# Reading a minibinder interface on a DUF3783 protein

The surface this binder covers is a mix of helix, strand and loop on a DUF3783 domain-containing protein from Gemmiger. Exposed backbone and leucine side chains lie there among polar and charged groups, facing a helical minibinder of 94 residues. Every structure and every effect on binding here comes from computation, and none is measured.

Target sequence: MKAHIHQDPRALLLWGIFPETPGCDELLRRAAAFRLNPRFVGAADFDTTIGDLCAGKASVPVQNLPDPLPLADTRAMIVGGLRYDNGDLNAWLDAVKKTGLTFPVRAAVTPTSAAWTLGHLLEELSAEHAALGSSQAEQAQ

Starting binder: DEDEDEDEDEEERKKMLKKLVDLAARYLIRILGADPDDNVEVAKKYFERFKDKLEEYVKAVGGDDLTSEELKEIEDQYENMEKQLEKLEDKKKQ

Predicted structure:
């Protein structure tokens, strides 16, 4: 048996947001307090697995990029290494609310999704968001 | 011949359970981060979809075929989401 122990890295993958976005400095300060390693992800990361991104590995070259990109106009947050059962995930989400930033799409890394590419995960989240997140259908244009 | 079919059925059952548990984990974070003012109804939709998938799973495998560990995992995920949804609804009333 290898001495390798599976441990989820504490990581924060940020889609659809930029370092200059208001509130982002505070988000990153709070991420540091939770020992989350932040990473802004984009189209260049589409073919890299969530696990590799959370581990801080360099992204692999993208072969095919969908057009349009999934969640092109939507902020998403992908969090690894925080547990629900000890309250850490809850505390982190409360801290995010205090920054004033909103993330309509949120995901926690699971053993299954860690093996998916970023592009695959974003497509799944986009489909769920379109199907289940449309309580805003009553919003005026 | 029939014995090989039983092995394939058990592997499919395990895949369905893994998918159900991973789905629950994915949906829990959507409920936890919801804004009481805007997203309670969205959080309810995620919980209803999880309940629908759970019913499909129980019908597919039969409740008596589940191990104690599998039942506990399913119950824990259900209770986690239900409790968080109740908290979200309580905050909205405040």
């Amino acid at each position: 048996m290898k001495a390798h122990i599976h441990q989820d890295p504490r990581a924060l993958l940020l889609w659809g947001i930029f370092p200059e976005t208001p509130g982002c400095d505070e988000l990153l300060r709070r991420a540091a307090a939770f020992r989350l390693n932040p990473r802004f992800v984009g189209a260049a990361d589409f073919d890299t697995t969530i696990g590799d991104l959370c581990a801080g590995k360099a992204s692999v070259p993208v072969q095919n990029l969908p057009d349009p990109l999934p969640l092109a106009d939507t902020r998403a947050m992908i969090v690894g290494g925080l547990r629900y059962d000890n309250g850490d995930l809850n505390a982190w989400l409360d801290a995010v609310k205090k920054t004033g930033l909103t993330f309509p799409v949120r995901a926690a890394v699971t053993p299954t999704s860690a093996a998916w590419t970023l592009g695959h995960l974003l497509e799944e989240l986009s489909a769920e968001h379109a199907a289940l997140g449309s309580s805003q259908a009553e919003q005026a244009q | 011949d029939e014995d090989e079919d039983e092995d394939e059925d058990e592997e499919e059952r395990k895949k369905m359970l893994k998918k159900l548990v991973d789905l629950a984990a994915r949906y829990l974070i959507r409920i936890l981060g919801a804004d009481p003012d805007d997203n309670v109804e969205v959080a309810k939709k995620y919980f209803e979809r999880f309940k629908d998938k759970l019913e499909e799973y129980v019908k597919a495998v039969g409740g008596d075929d589940l191990t104690s560990e599998e039942l506990k995992e399913i119950e824990d995920q259900y209770e986690n989401m239900e409790k968080q949804l109740e908290k979200l609804e309580d905050k909205k009333k405040q």

At the start, the binder's first helix crosses the target strand from Val105 to Ala108, reaching target Leu89 and Leu93 on one side and Glu128 on the other. Its second helix rests against target Leu132, and its third meets the target's loop residue Tyr84. All mutations are in the binder, and each round is compared with the working design, the best one so far.

## Round 1: Positions 27 and 84

How does predicted binding shift, if at all, with Tyr27Phe+Gln84Ile?

Result: It shifts sharply downward, and the starting design stays.

Binder Tyr27 only grazes target Glu128 and Leu132, while binder Gln84 packs against and hydrogen-bonds to target Tyr84. Both mutations remove polar groups, but the variant has no reliable modelled placement, and neither can be singled out.

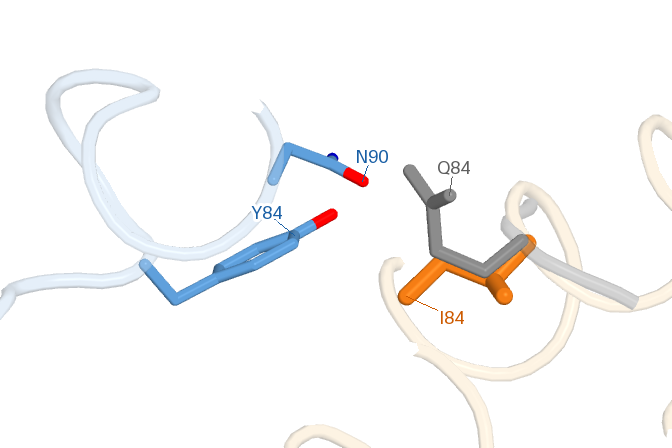
Gln84Ile, laid onto the earlier design's pose, near target Tyr84 and Asn90, with the old side chain gray, the new one orange and target residues blue. In every panel, a dashed line is a polar contact in that particular model; the discussion ignores those that don't recur across predictions.

## Round 2: Position 45

Lys45Tyr would impair recognition of the target. True?

Result: True, predicted recognition is severely impaired, so Lys45 stays.

Binder Lys45 lies against target Leu132. With tyrosine, no convincing complex emerges. A rigid ring may fit poorly where a flexible, positively charged chain can adapt.

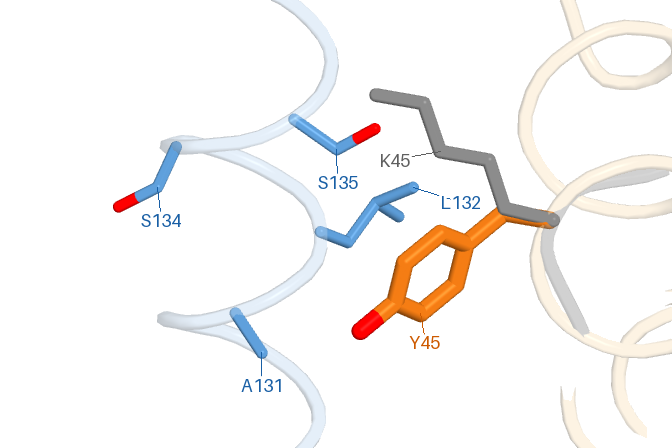
Lys45Tyr beside target Ala131, Leu132, Ser134 and Ser135.

## Round 3: Positions 30 and 45

Imagine a binder differing from the working design only by Arg30Met+Lys45Arg. How would its affinity compare?

Result: Predicted affinity is higher, and this becomes the working design.

Binder Met30 keeps arginine's packing on target Val105 and Arg106 and its backbone hydrogen bond to Arg106, while removing a positive charge beside that target arginine. Binder Arg45 still lies against target Leu132 and adds a hydrogen bond to its backbone. Either change could account for the gain.

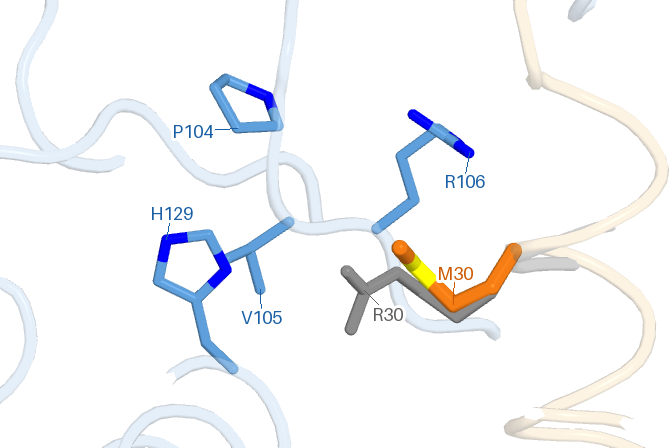
Arg30Met among target Pro104, Val105, Arg106 and His129.

## Round 4: Position 46

Does Tyr46Arg strengthen the binder's hold on the target?

Result: No, predicted binding gets much weaker, and Tyr46 is kept.

Binder Tyr46 packs against target Leu132, and the arginine variant cannot be placed with confidence. A broad aromatic face probably covers this leucine better than a charged chain does.

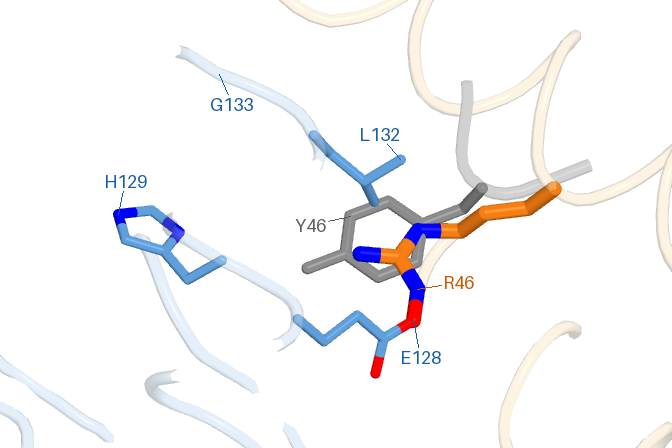
Tyr46Arg near target Glu128, His129, Leu132 and Gly133.

## Round 5: Positions 23 and 27

Which way, if any, does Leu23Phe+Tyr27Lys move predicted binding?

Result: It moves far downward, and the pair is dropped.

In the working design, binder Tyr27 packs against and hydrogen-bonds to target Glu128, which binder Leu23 merely brushes. Lysine might seem a natural partner for glutamate, yet the variant finds no dependable arrangement. The lost ring at 27 or the added bulk at 23 could be responsible.

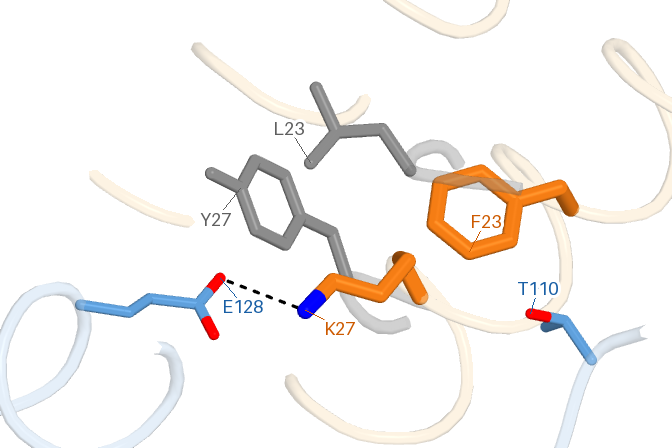
Leu23Phe and Tyr27Lys with target Thr110 and Glu128.

## Round 6: Positions 26 and 32

Arg26Ile+Leu32Met would harm recognition. Is that so?

Result: It is; predicted recognition suffers badly, and neither mutation is kept.

Binder Ile26 trades arginine's salt bridge with target Glu128 for packing on Leu125. Binder Met32 keeps leucine's contacts with target Leu89 and Leu93 and also reaches Tyr84 and Asn90. Binder Arg49 picks up Glu128, but binder Val42 leaves target Gly133, and binder Arg45 loses its hydrogen bond to the target backbone. The new contacts apparently do not cover the losses.

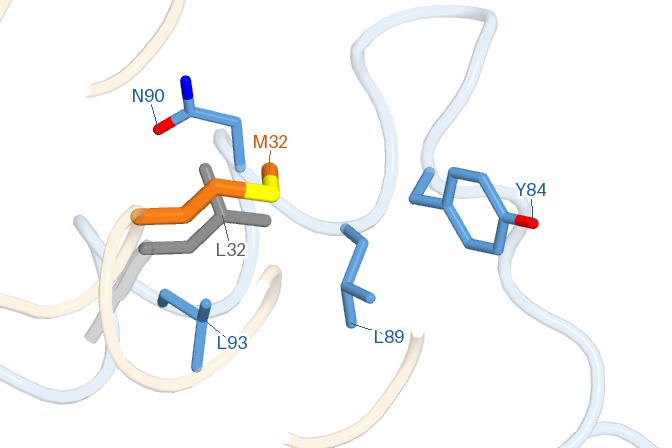
Leu32Met among target Tyr84, Leu89, Asn90 and Leu93.

## Round 7: Position 33

Suppose the only change is Gly33Leu. How would affinity compare?

Result: Predicted affinity is far lower, so glycine remains.

Binder Gly33 sits just within reach of target Leu93, Lys97 and Arg106. The leucine variant yields no trustworthy complex. Glycine may allow a close approach, or a backbone turn at the helix end, that leucine hinders.

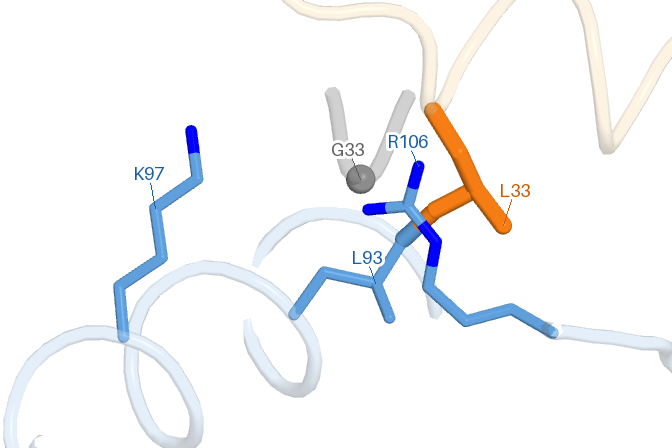
Gly33Leu near target Leu93, Lys97 and Arg106.

## Round 8: Position 26

Does Arg26Ile alone tighten the binder's grip?

Result: No, predicted binding is much weaker, and Arg26 stays.

Binder Ile26 again touches target Leu125 in place of the Glu128 salt bridge, and binder Val42 again leaves target Gly133. Binder Lys19 and Arg49 form salt bridges with target Glu124 and Glu128 respectively, and binder Leu23 settles against Glu128, without rescuing the design. Where a salt bridge sits seems to matter. This mutation is enough to explain round 6, leaving the effect of Leu32Met unknown.

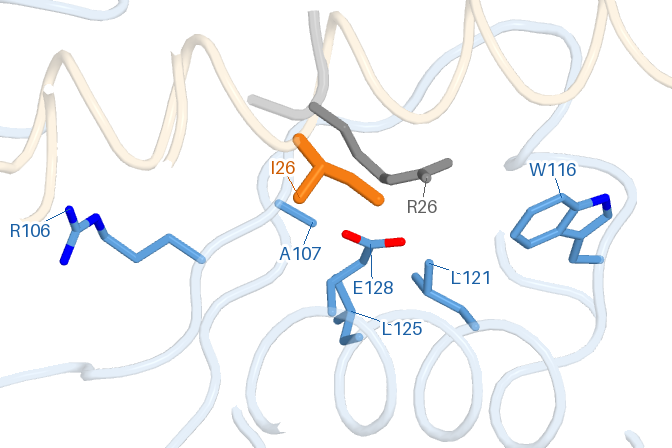
Arg26Ile near target Ala107, Trp116, Leu121, Leu125 and Glu128.

## Round 9: Positions 25 and 80

How does predicted binding respond to Ala25Gly+Asn80Phe?

Result: It barely shifts, and the working design stands.

Binder Ala25 skims target Ala108 and Thr110, whereas glycine skims only Ala108, and binder Ile29 loses its packing there. Binder Phe80 lies against target Tyr84, as asparagine does. Both mutations may be harmless, or their effects may cancel.

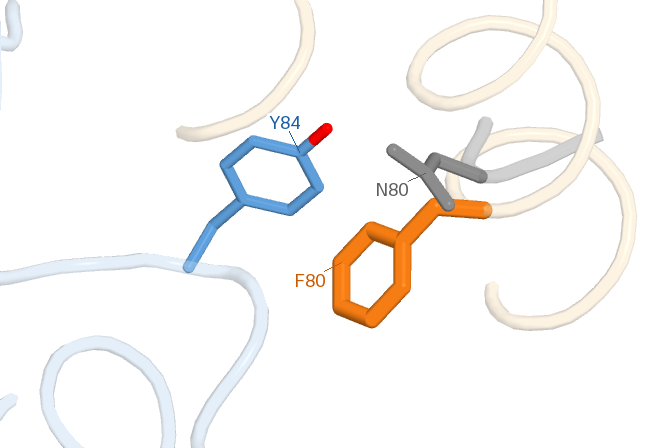
Asn80Phe beside target Tyr84.

## Round 10: Positions 46 and 80

Tyr46Ile+Asn80Ala would impair recognition. True or false?

Result: True, predicted recognition declines, and the pair is set aside.

Binder Ile46 still touches target Leu132, and binder Ala80 still touches target Tyr84. Elsewhere, binder Leu32, Val42 and Arg49 lose their packing on target Leu93, Gly133 and Leu132 respectively. The smaller side chains may support the interface less well, though their shares cannot be separated.

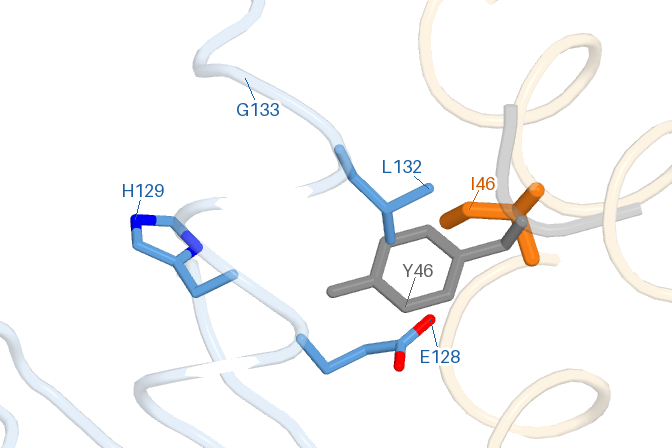
Tyr46Ile near target Glu128, His129, Leu132 and Gly133.

## Round 11: Positions 27 and 29

Picture the working design with Tyr27Trp+Ile29Val. How would its affinity compare?

Result: Predicted affinity is higher, and both mutations are carried forward.

Binder Trp27 preserves tyrosine's hydrogen bond and packing with target Glu128 and extends to Leu132. Binder Val29 retains isoleucine's contacts with target Leu93, Arg106, Ala107 and Ala108, including the backbone hydrogen bond to Arg106. A larger ring that still donates a hydrogen bond is an appealing explanation, but valine may also contribute.

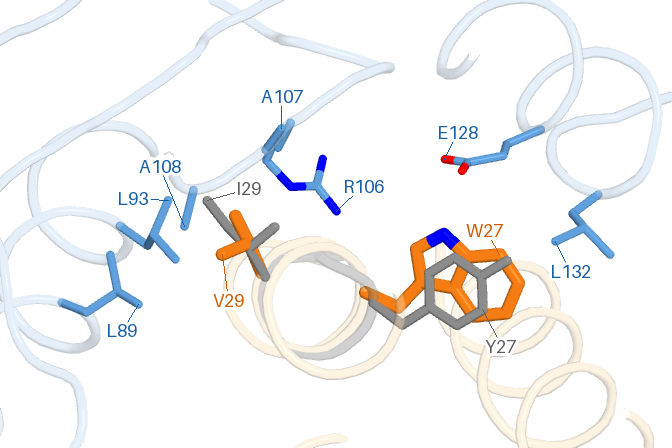
Ile29Val and Tyr27Trp with target Leu93, Arg106, Ala107, Ala108, Glu128 and Leu132.

## Round 12: Position 26

Does Arg26His strengthen the hold on the target?

Result: No, predicted binding weakens greatly, and arginine is retained.

Binder Arg26 packs against target Ala107 and forms the salt bridge with Glu128. With histidine, the binder's placement becomes uncertain. Histidine is shorter and mostly uncharged, so its decline, like isoleucine's, suggests a need for both reach and positive charge.

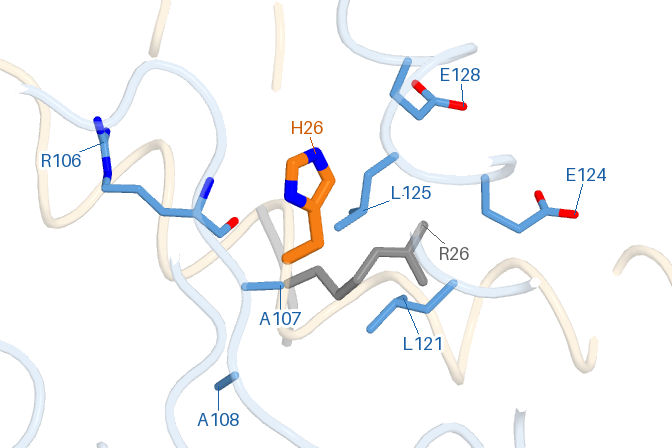
Arg26His near target Ala107, Glu124, Leu125 and Glu128.

## Round 13: Positions 46 and 49

What happens to predicted binding with Tyr46Arg+Arg49His?

Result: It drops steeply, and the working design is unchanged.

Binder Tyr46 and Arg49 both rest on target Leu132, and no credible complex forms in the model once they are replaced. Tyr46Arg already fares badly alone, so we learn only that His49 does not rescue it.

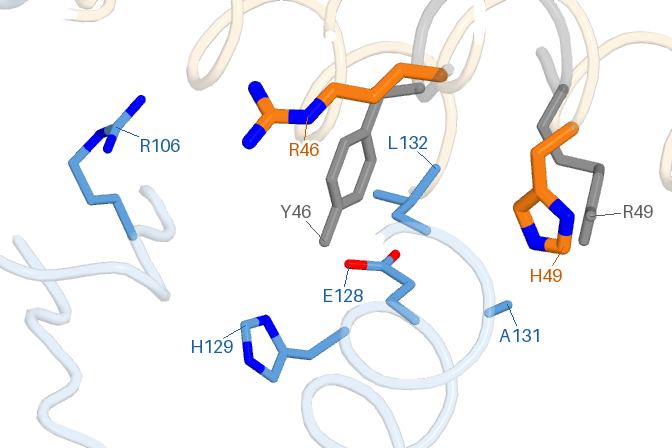
Tyr46Arg and Arg49His near target Glu128, His129 and Leu132.

## Round 14: Positions 30 and 46

Met30Tyr+Tyr46Val would hurt recognition. Is that true?

Result: Yes, predicted recognition is heavily impaired, and both are discarded.

Binder Met30 lies along target Val105 and Arg106, and binder Tyr46 covers target Leu132. The variant has no settled position on the target. A ring might crowd the strand, or valine might leave the leucine poorly covered.

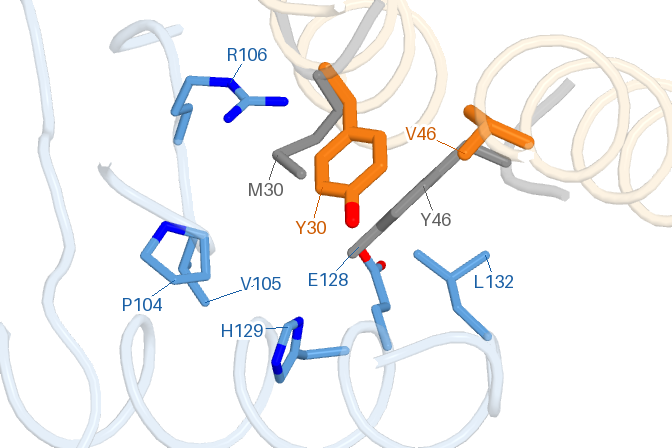
Met30Tyr and Tyr46Val with target Val105, Arg106, His129 and Leu132.

## Round 15: Positions 32 and 45

Consider a version carrying Leu32Val+Arg45Lys. How would its affinity compare?

Result: Predicted affinity is lower, so Leu32 and Arg45 stay.

Binder Val32 keeps leucine's packing on target Asn90 and Leu93 and its backbone hydrogen bond to Lys97, but no longer reaches Tyr84 or Leu89. Binder Lys45 still lies on target Leu132, though its hydrogen bond moves from that residue's backbone to that of Ser134, which binder Val42 now touches. Either the shorter side chain or the moved bond may be costly.

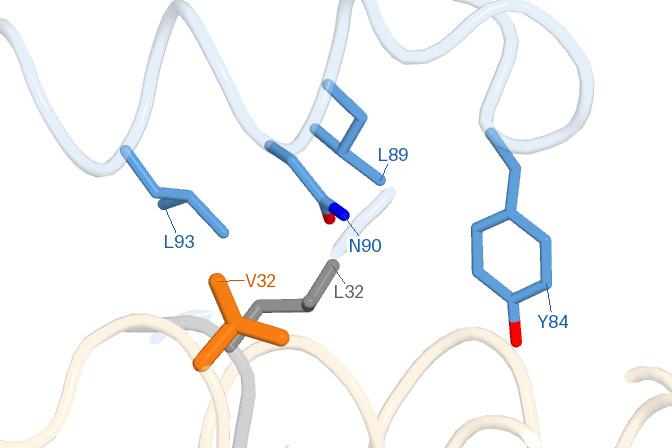
Leu32Val among target Tyr84, Leu89, Asn90 and Leu93.

## Round 16: Position 52

Does Asp52Gly strengthen binding?

Result: No, predicted binding stays roughly where it is, and the mutation is not adopted.

Neither aspartate nor glycine at this position in the binder's second helix makes lasting contact with the target, which probably explains the indifference.

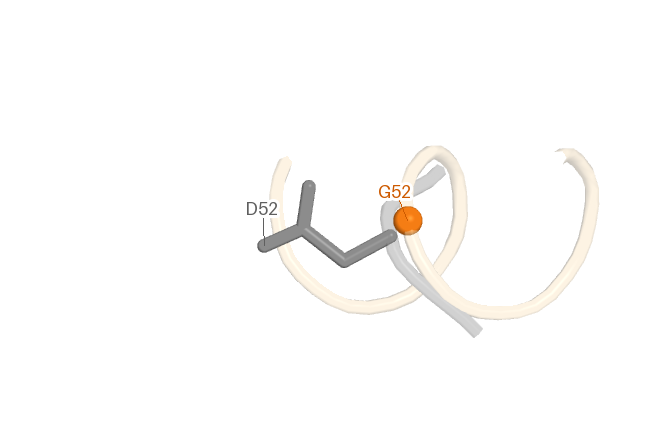
Asp52Gly, with no target residue close enough to be drawn.

## Round 17: Positions 27 and 32

How does predicted binding shift, if at all, with Trp27His+Leu32Pro?

Result: It shifts far downward, and neither mutation is taken up.

Binder Trp27 engages target Glu128 and Leu132, while binder Leu32 packs around target Leu93 and hydrogen-bonds through its backbone to Lys97. The variant cannot be positioned reliably. Histidine offers less surface, and proline tends to disrupt helices, so either could be the cause.

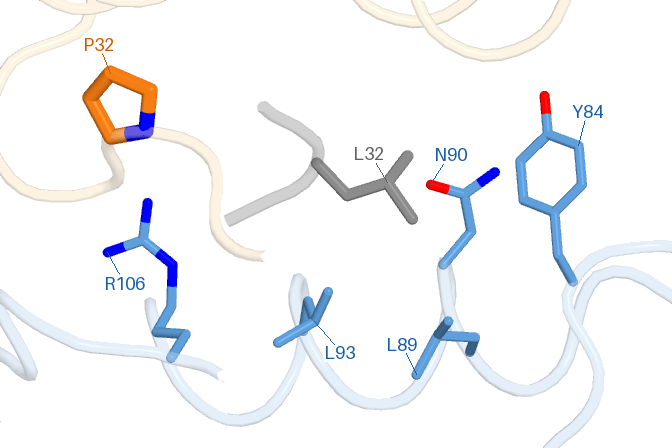
Leu32Pro, laid onto the earlier design's pose, near target Tyr84, Leu89, Asn90 and Leu93.

## Round 18: Position 29

Val29Glu would impair recognition. True?

Result: True, predicted recognition falls drastically, and valine stays.

Binder Val29 nestles between target Leu93 and the strand from Arg106 to Ala108. Glutamate gives no well-defined complex. Burying a charge in this largely nonpolar spot probably costs more than nearby target Arg106 can repay.

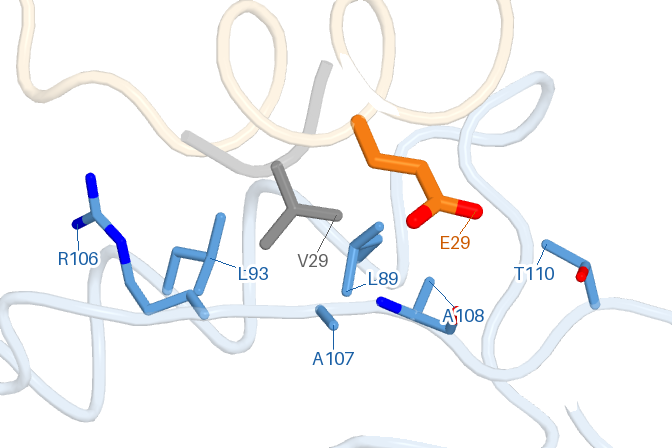
Val29Glu among target Leu89, Leu93, Arg106, Ala107 and Ala108.

## Round 19: Position 80

Imagine changing only Asn80Met. How would affinity compare?

Result: Predicted affinity is higher, and this becomes the working design.

Binder Met80 packs against target Tyr84, as asparagine does. Binder Gln77 joins it there, and binder Val29 gains target Leu89. Meanwhile, binder Leu32 leaves target Tyr84 and Leu89, and binder Gln84 loses its hydrogen bond to target Tyr84, so those contacts appear dispensable. A flexible nonpolar chain may suit the ring, though these mixed changes do not fully explain the gain.

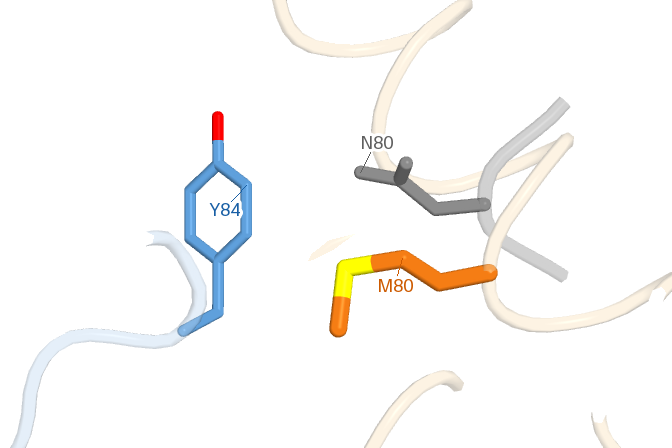
Asn80Met beside target Tyr84.

## What this target wants

The best design overall carries Tyr27Trp+Ile29Val+Arg30Met+Lys45Arg+Asn80Met. It is predicted to bind far better than the start, with a confidently modelled interface.

Final binder: DEDEDEDEDEEERKKMLKKLVDLAARWLVMILGADPDDNVEVAKRYFERFKDKLEEYVKAVGGDDLTSEELKEIEDQYEMMEKQLEKLEDKKKQ

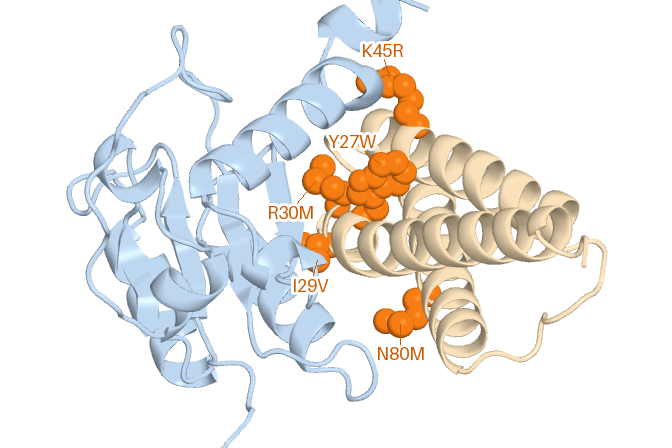
The whole final complex, with the target pale blue, the binder pale orange and side chains that differ from the start as orange spheres.

In the binder's first helix, the predictions favor arginine at 26 for the salt bridge to target Glu128, and tryptophan at 27 to span Glu128 and Leu132. They favor nonpolar Val29 and Met30 along the target strand, both hydrogen-bonding through their backbones to Arg106, then Leu32 against target Leu93 and glycine at 33.

In the second helix, they favor tyrosine at 46 over target Leu132 and arginine at 45, which in the final model bonds to the backbone of target Leu132 and Ser134 and forms a salt bridge with Glu138. In the third, they favor methionine at 80 against target Tyr84. The gains at 27, 29, 30 and 45 come in pairs, so individual credit remains open.

The predictions disfavor isoleucine or histidine at binder position 26, glutamate at 29, leucine at 33, tyrosine at 45 and arginine at 46, each of which alone sharply lowers modelled binding.